Interviewer: The target is a DUF4286 family protein from Flavobacteriales: MAILSITFHTEEHKINDWNSFLEEELLEIIKNFSRKYIISEVESEMLSEGKNTNVLLFFDNQSDRIYFLENELPHISNKIFDKFSESVLIFNTFLNKIESNI

The starting antibody Fv, numbered sequentially along each chain, is: VH: EVKLVESGGGLVQPGGSLKLSCATSGFTSRRLLLYWVRQNSEKRLEWVAFILLIMGKIFYADIVKGRFTISRDNAKNTLYLQMSRLKSEDTAMYYCTRAILLFFLGDNPVSKITDWGQGTLVTVSA VL: DIQMTQTTSSLSASLGDRVTISCRASQDIIKLLNWYQQKPDGTVKLLIFYAKELESGVPSRFSGSGSGTDYSLTISNLEQEDIATYFCQQIFSISSTFGGGTKLEIL

Predicted starting complex, target first:
């Protein structure tokens, strides 16, 4: 199982706009991928301001994850750039499962 | 209007030093990378150094690490490249560039260079 | 570092032609690739990012394609202003690298 971790860092003054975007647009985009996912608000004492939203996407194999990064992520990135420009940063991390009980 | 104007190039002997400047204007976003990119006489392009503005992080190409220092004066909107212990292979046209941050892949600030200055020529010759 | 190879260093074509410029990476770069145009006067312009996404203001006769290690820039219906050198750039690693360039001349 391959995992893509996507973290969206939103500047403080855009949090309300981001929450609306998440609810109205991003959730629907993610649901249409027909993949297992977890969307979470990040809790961190190191976060001085703003908000981090995390999306974990689960793939059967690394090739499917690469396909998503090549073909779907650019569309999401462009849509976020068009609406938020510098106010939302996107961090992508490849995770490979070691062990889980879920 | 994005504007990038390089200066400070010239002829220098091997082992010498030069400081390049780039006057920047027309952008206020911190979702940017400011790069020095060079082009040699064979027309090969090589990145030299960049600053990721949102985090203040600085990166150097291995071939210049320890010899070159990139810095920025925010009050003057000026990017600098201090070059030391220059070698003949450092001879190139040096471009100041602005890149838009697209996303991070791990520690990599993935970007596209949207604006290039006119360049300043550095010639390292005995 | 990831090596980017443009095996064709120069190319001649006629106005109205379709040309394809190739770029090969030494490893899979998952379409994290940009294309740049350098005019004879030295000015540089971004054409394509993410291997296939057209930069705003770039004519639609430019297109990008490819995946894995093999990428292409296609110029359809060549115009006089397309006289330039074309460079690919991988952006998969922090140490990004450029291809050696392909100079396009119009007969």
């Amino acid at each position: 199982m391959a995992i893509l971790s996507i973290t969206f860092h939103t500047e403080e003054h855009k949090i309300n706009d981001w929450n609306s975007f998440l609810e109205e647009e991003l959730l629907e985009i993610i649901k249409n991928f027909s993949r297992k996912y977890i969307i979470s608000e990040v809790e961190s004492e190191m976060l001085s301001e703003g908000k981090n939203t995390n999306v974990l996407l689960f793939f059967d194999n690394q090739s499917d994850r690469i396909y998503f990064l090549e073909n779907e992520l650019p569309h999401i990135s462009n849509k976020i750039f068009d609406k938020f420009s510098e106010s939302v940063l996107i961090f992508n991390t490849f995770l490979n499962k070691i062990e889980s009980n879920i | 209007e994005v504007k990038l104007v390089e200066s400070g190039g010239g002829l220098v002997q091997p082992g010498g030093s030069l400081k390049l400047s780039c006057a920047t204007s027309g952008f206020t976003s911190r979702r940017l990378l400011l790069y020095w990119v060079r082009q040699n006489s064979e027309k090969r392009l090589e990145w030299v150094a960049f600053i990721l503005l949102i985090m203040g992080k600085i990166f150097y190409a291995d071939i210049v690490k320890g010899r070159f220092t990139i810095s920025r004066d925010n009050a003057k909107n000026t990017l600098y490249l201090q070059m030391s212990r220059l070698k003949s292979e450092d001879t190139a046209m040096y471009y100041c560039t602005r890149a838009i941050l697209l996303f991070f892949l791990g520690d990599n600030p993935v970007s596209k260079i949207t604006d290039w200055g006119q360049g300043t020529l550095v010639t390292v010759s005995a | 570092d990831i090596q980017m190879t443009q095996t064709t260093s120069s190319l001649s074509a006629s106005l109205g032609d379709r040309v394809t410029i190739s770029c090969r990476a030494s490893q899979d770069i998952i379409k994290l690739l940009n294309w740049y145009q350098q005019k004879p006067d030295g000015t540089v312009k971004l054409l394509i990012f993410y291997a296939k996404e057209l930069e705003s203001g770039v004519p639609s006769r430019f297109s990008g394609s490819g995946s894995g290690t093999d990428y292409s820039l296609t110029i359809s219906n060549l115009e006089q202003e397309d006289i330039a050198t074309y460079f690919c750039q991988q952006i998969f690693s922090i140490s990004s690298t450029f291809g050696g360039g392909t100079k396009l001349e119009i007969l």

Designer: All structures and binding outcomes here are computed predictions, and none has been measured.

Interviewer: Is H:Ser29→Asn with H:Arg30→Trp, in heavy-chain CDR-H1, harmful or helpful?

Designer: Very harmful, the prediction suggests. H:Ser29 hydrogen-bonds to and rests against Glu86 (unprefixed residues are the target's), whereas Asn makes no lasting contact. Position 30 goes from grazing Glu11 to grazing Glu86, and H:Arg31 loses Phe81 and Ser85. Removing a positive charge near two glutamates may hurt, but either substitution could be responsible.

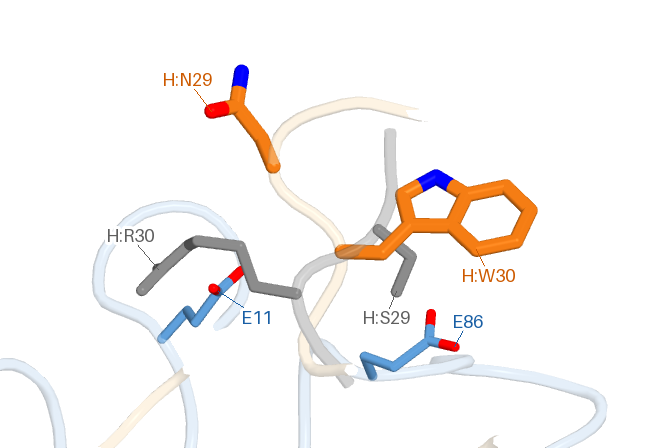
H:Ser29→Asn and H:Arg30→Trp near Glu11 and Glu86, with old side chains gray, new ones orange and target residues blue. Here and below, any dashes link polar atoms that lie close in one sampled model; the text follows the consensus of the predictions, so the two can differ.

Interviewer: Does H:Arg31→Lys in CDR-H1, with H:Phe103→Val in CDR-H3, make a better binder?

Designer: No, a worse one is predicted. Lys keeps Glu86 and Leu89, gives up Phe81 and Ser85, and gains a salt bridge to Glu11 and a hydrogen bond to the Ser87 backbone. Val still touches Ile90, though with less hydrophobic surface to offer than Phe. Their effects can't be separated.

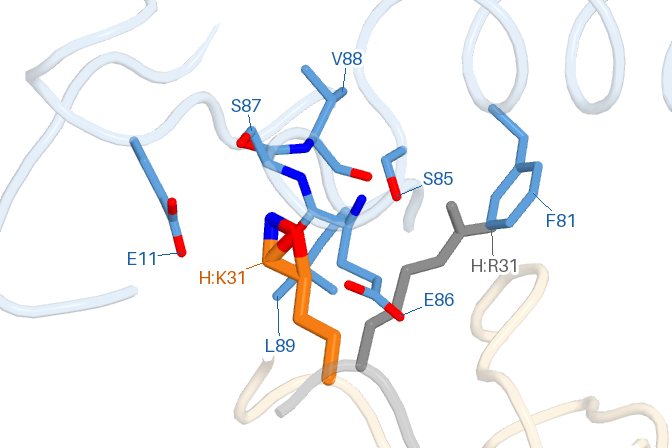
H:Arg31→Lys with Glu11, Phe81, Ser85, Glu86, Ser87 and Leu89.

Interviewer: What's the binding outcome of H:Leu105→Trp in CDR-H3?

Designer: A large predicted reduction. Leu sits against Phe94, while with Trp the complex has no reliable placement. The bulky ring may not fit between H:Phe104 and H:Gly106, whose backbones pair with a target strand.

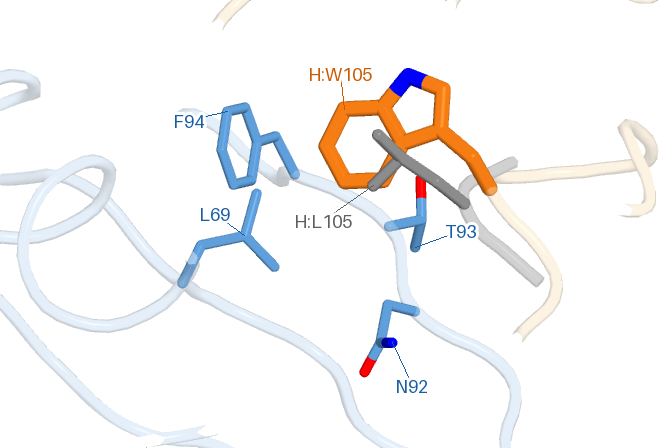
H:Leu105→Trp with Leu69, Asn92, Thr93 and Phe94.

Interviewer: Does L:Tyr50→Ala, in light-chain CDR-L2, compromise binding relative to the parent, the best design so far?

Designer: Yes, in the model it does. Ala still meets Pro74 on the target helix but cannot make Tyr's hydrogen bond to Ser77, and H:Arg31 slips off Ser85. Nothing seems to compensate for the missing ring and hydroxyl.

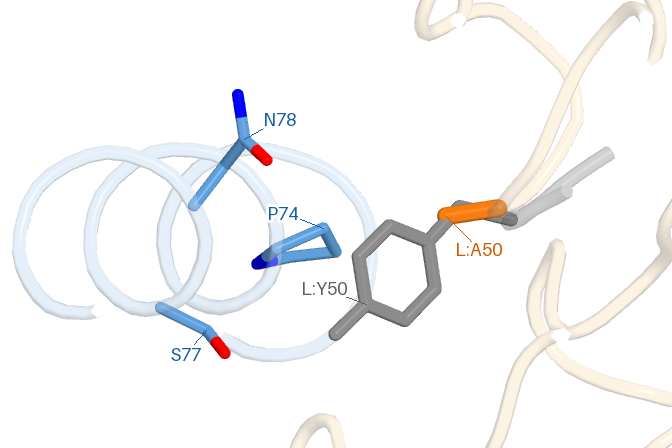
L:Tyr50→Ala with Pro74, Ser77 and Asn78.

Interviewer: What's the likely effect of H:Ile100→Glu with H:Phe104→Trp, both in CDR-H3?

Designer: Likely a large loss in predicted binding. In the parent, H:Ile100 touches Phe81, and H:Phe104 lies against Phe91 while its backbone hydrogen-bonds to Ile90 and Asn92. The variant's placement is too uncertain to read. Glu might repel nearby Glu86, or Trp might crowd the strand pairing.

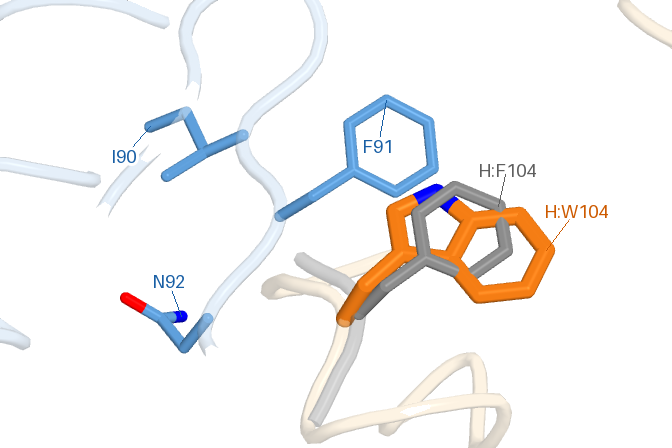
H:Phe104→Trp with Ile90, Phe91 and Asn92.

Interviewer: Does H:Leu105→Phe make the association less stable?

Designer: Yes, it is predicted to become less stable. Phe keeps Phe94 and adds Leu69 and Asn92, but L:Tyr50 loses its bond to Ser77. Perhaps the larger ring shifts the binder, so touching more residues needn't mean fitting better.

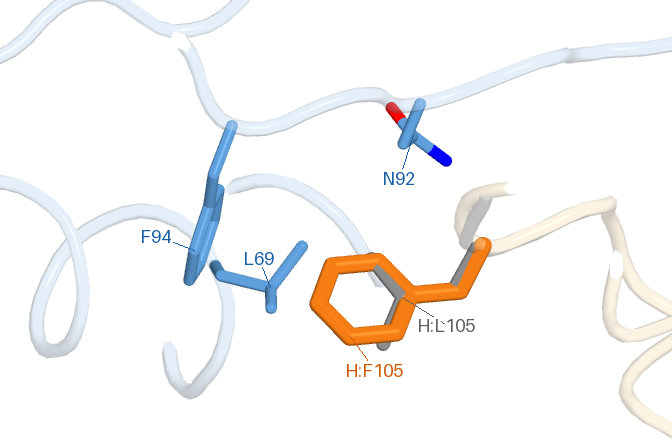
H:Leu105→Phe with Leu69, Asn92 and Phe94.

Interviewer: Is L:Tyr50→Val harmful or helpful?

Designer: Harmful, going by the prediction. As with Ala, Pro74 stays in contact, while the Ser77 bond and H:Arg31's contact with Ser85 disappear. A small hydrophobic group alone apparently can't replace Tyr in this parent.

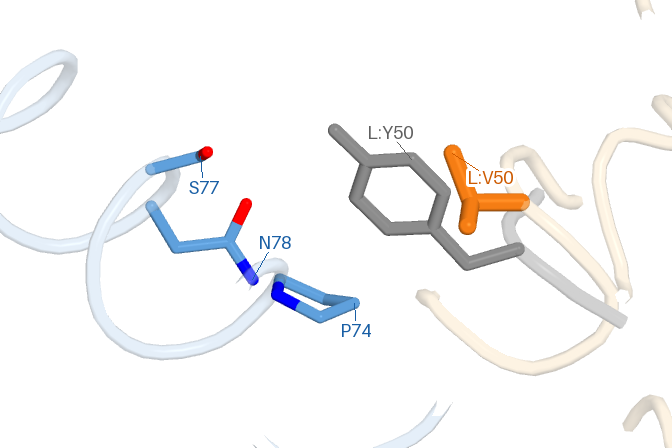
L:Tyr50→Val with Pro74, Ser77 and Asn78.

Interviewer: Does L:Ile91→Val in CDR-L3 make a better binder?

Designer: Yes, it is predicted to, and it joins the parent. Neither side chain has a persistent target contact, and H:Arg31 again loses Ser85, so the contacts don't explain the gain.

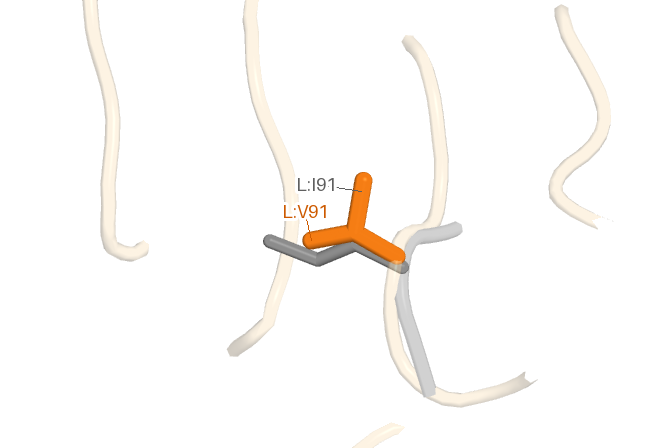
L:Ile91→Val, with no target residue close enough to draw.

Interviewer: What's the binding outcome of H:Ile100→Arg with L:Lys52→Tyr in CDR-L2?

Designer: A predicted improvement, and both carry forward. Arg keeps the Phe81 contact and adds a salt bridge to Glu86. Tyr brushes Pro74 and His75, where Lys had no steady partner. H:Arg31 gains a hydrogen bond to His9, while H:Ile54 loses its packing on Leu89 and L:Ile30 loses Ile66. Arg's long stem and charged tip plausibly suit an aromatic residue beside an acid, though neither substitution is tested alone.

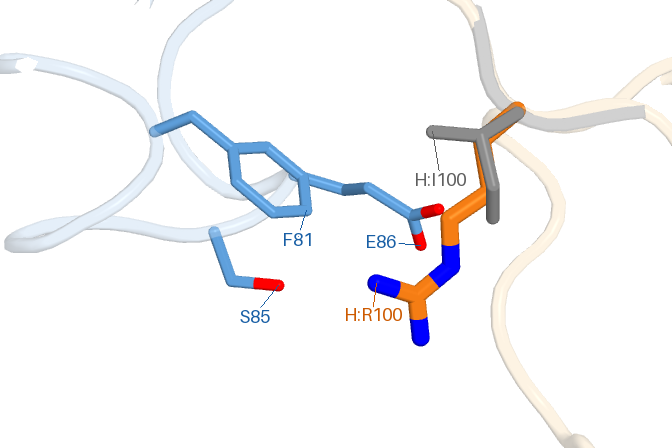
H:Ile100→Arg with Phe81, Ser85 and Glu86.

Interviewer: Does H:Phe103→Gly with H:Phe104→Ile compromise binding relative to the parent?

Designer: Yes, severely, according to the model, which finds no dependable pose. In the parent, H:Phe103 contacts Leu73 and Ile90, and H:Phe104 covers Phe91. Losing both rings removes hydrophobic surface, and flexible Gly could loosen the strand pairing.

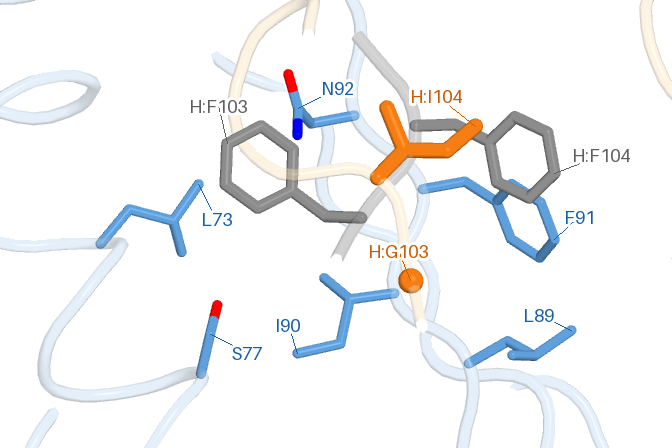
H:Phe103→Gly and H:Phe104→Ile with Leu73, Ile90, Phe91 and Asn92.

Interviewer: What's the likely effect of L:Tyr50→Ser with L:Glu53→Met, both in CDR-L2?

Designer: Likely a gain in predicted binding, so the parent takes both. Ser keeps Pro74 but loses Ser77 and Asn78. Met trades Glu's hydrogen bond to Asn78 for packing along Pro74, His75 and Asn78. L:Tyr52 now hydrogen-bonds to the backbone of Glu70 and Asn71, L:Ile30 regains Ile66, and H:Arg31 releases His9.

Ala and Val at position 50 also lose Ser77, yet fare worse. Here the neighbors may compensate by settling against the helix, but that doesn't show Ser itself helps.

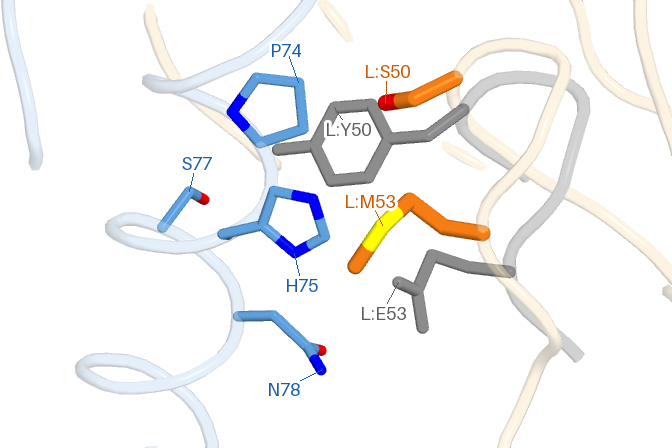
L:Tyr50→Ser and L:Glu53→Met with Pro74, His75, Ser77 and Asn78.

Interviewer: Does H:Leu105→Ser make the association less stable?

Designer: Yes, far less stable in the prediction. Leu contacts Leu69 and Phe94 in this parent, whereas Ser only skims Asn92. H:Phe104 loses a hydrogen bond to Asn92 and L:Ile30 loses Ile66, although H:Arg31 regains His9. Taken with Trp and Phe, this suggests a hydrophobic spot sized for Leu.

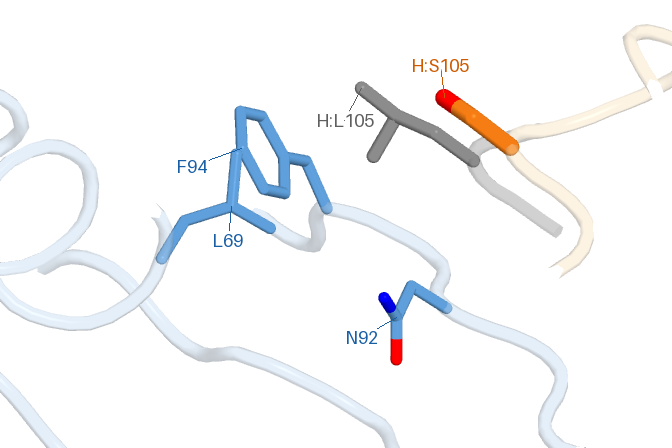
H:Leu105→Ser with Leu69, Asn92 and Phe94.

Interviewer: Is H:Leu52→Asp in CDR-H2 harmful or helpful?

Designer: Helpful, the model indicates, and it is kept. Neither residue steadily touches the target. Elsewhere, H:Arg100 gains a hydrogen bond to Ser85 and framework residue L:Phe49 meets Asn78, so the effect is presumably indirect.

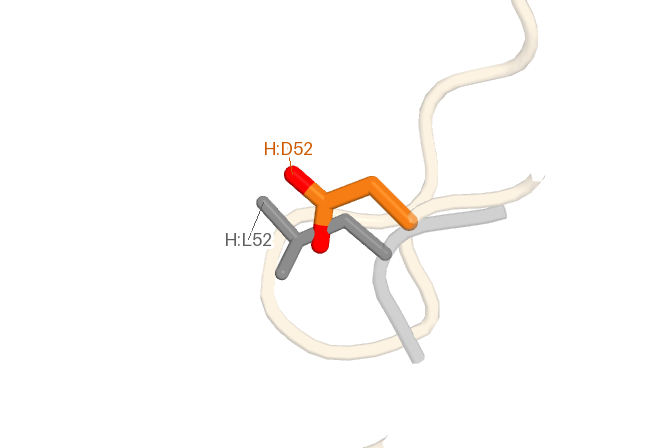
H:Leu52→Asp, with no target residue near enough to draw.

Interviewer: Does H:Ile54→Asp, in the same loop, make a better binder?

Designer: No, a worse one is expected. Ile's light touch on Leu89 vanishes, and H:Ser29 comes away from Glu86. A charged group may be a poor neighbor for Leu89, though such a faint contact is a thin explanation.

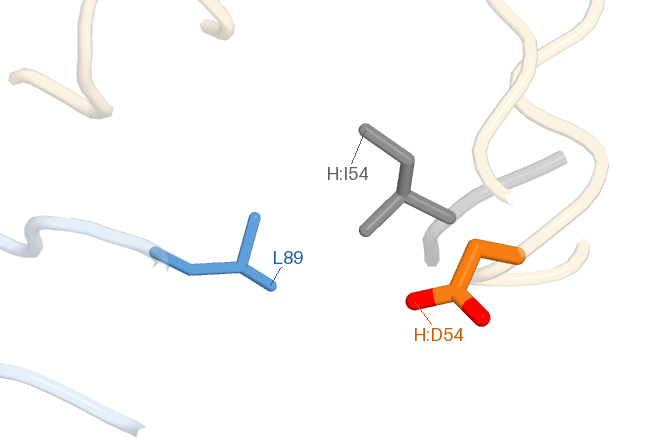
H:Ile54→Asp with Leu89.

Interviewer: What's the binding outcome of H:Arg31→Pro with H:Leu102→Ile in CDR-H3?

Designer: No meaningful predicted shift, so the parent stays. Pro loses Arg's packing on Glu11, Glu86 and Leu89, its Glu11 salt bridge and its hydrogen bond to the Glu86 backbone. H:Ser29 also loses Glu86. Ile, like Leu, just grazes Ser77 and Ile90. Meanwhile H:Leu32 reaches Glu86 and H:Leu101 reaches Leu89, which may offset the losses.

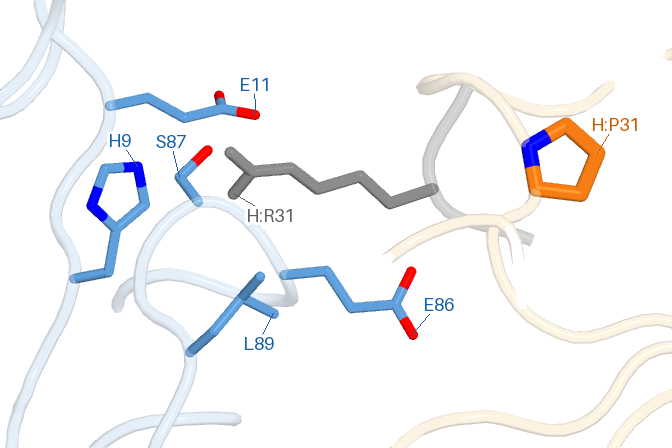
H:Arg31→Pro with His9, Glu11, Glu86, Ser87 and Leu89.

Interviewer: Which design is best overall?

Designer: The one carrying H:Leu52→Asp, H:Ile100→Arg, L:Tyr50→Ser, L:Lys52→Tyr, L:Glu53→Met and L:Ile91→Val. It is predicted to bind far better than the start, with a confidently modelled interface.

Its sequence is: VH: EVKLVESGGGLVQPGGSLKLSCATSGFTSRRLLLYWVRQNSEKRLEWVAFIDLIMGKIFYADIVKGRFTISRDNAKNTLYLQMSRLKSEDTAMYYCTRARLLFFLGDNPVSKITDWGQGTLVTVSA VL: DIQMTQTTSSLSASLGDRVTISCRASQDIIKLLNWYQQKPDGTVKLLIFSAYMLESGVPSRFSGSGSGTDYSLTISNLEQEDIATYFCQQVFSISSTFGGGTKLEIL

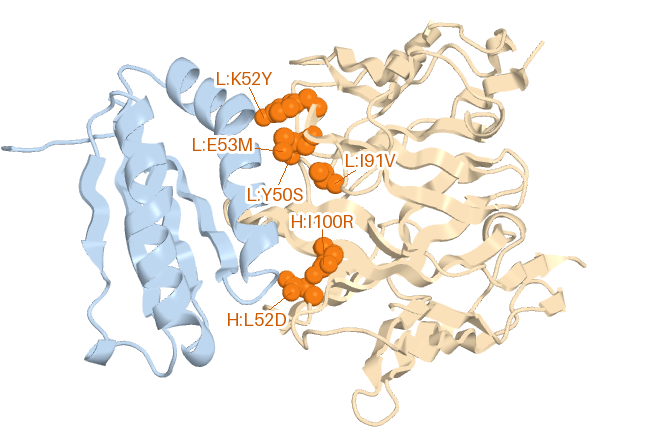
The final complex, with the target pale blue, the binder pale orange and side chains differing from the start as orange spheres.

Interviewer: What does this target want from a binder?

Designer: The predictions favor a CDR-H3 that pairs its backbone with Ile90 and Asn92 through H:Phe104 and H:Gly106. Around that pairing they favor hydrophobic side chains: H:Phe103 against Leu73 and Ile90, H:Phe104 and H:Met55 against Phe91, and H:Leu105 against Leu69 and Phe94.

Near Glu86 they favor positive charge, with salt bridges from H:Arg98 and H:Arg100, while H:Arg31 appears replaceable when neighbors fill in. Along the helix they favor L:Ile30 against Ile66 and Leu69, and the combination of L:Ser50, L:Tyr52 and L:Met53 around Pro74.

They argue against aromatic or small polar residues at H:105, stripping both rings from H:103 and H:104, Asp at H:54, and shrinking L:Tyr50 without compensating contacts nearby.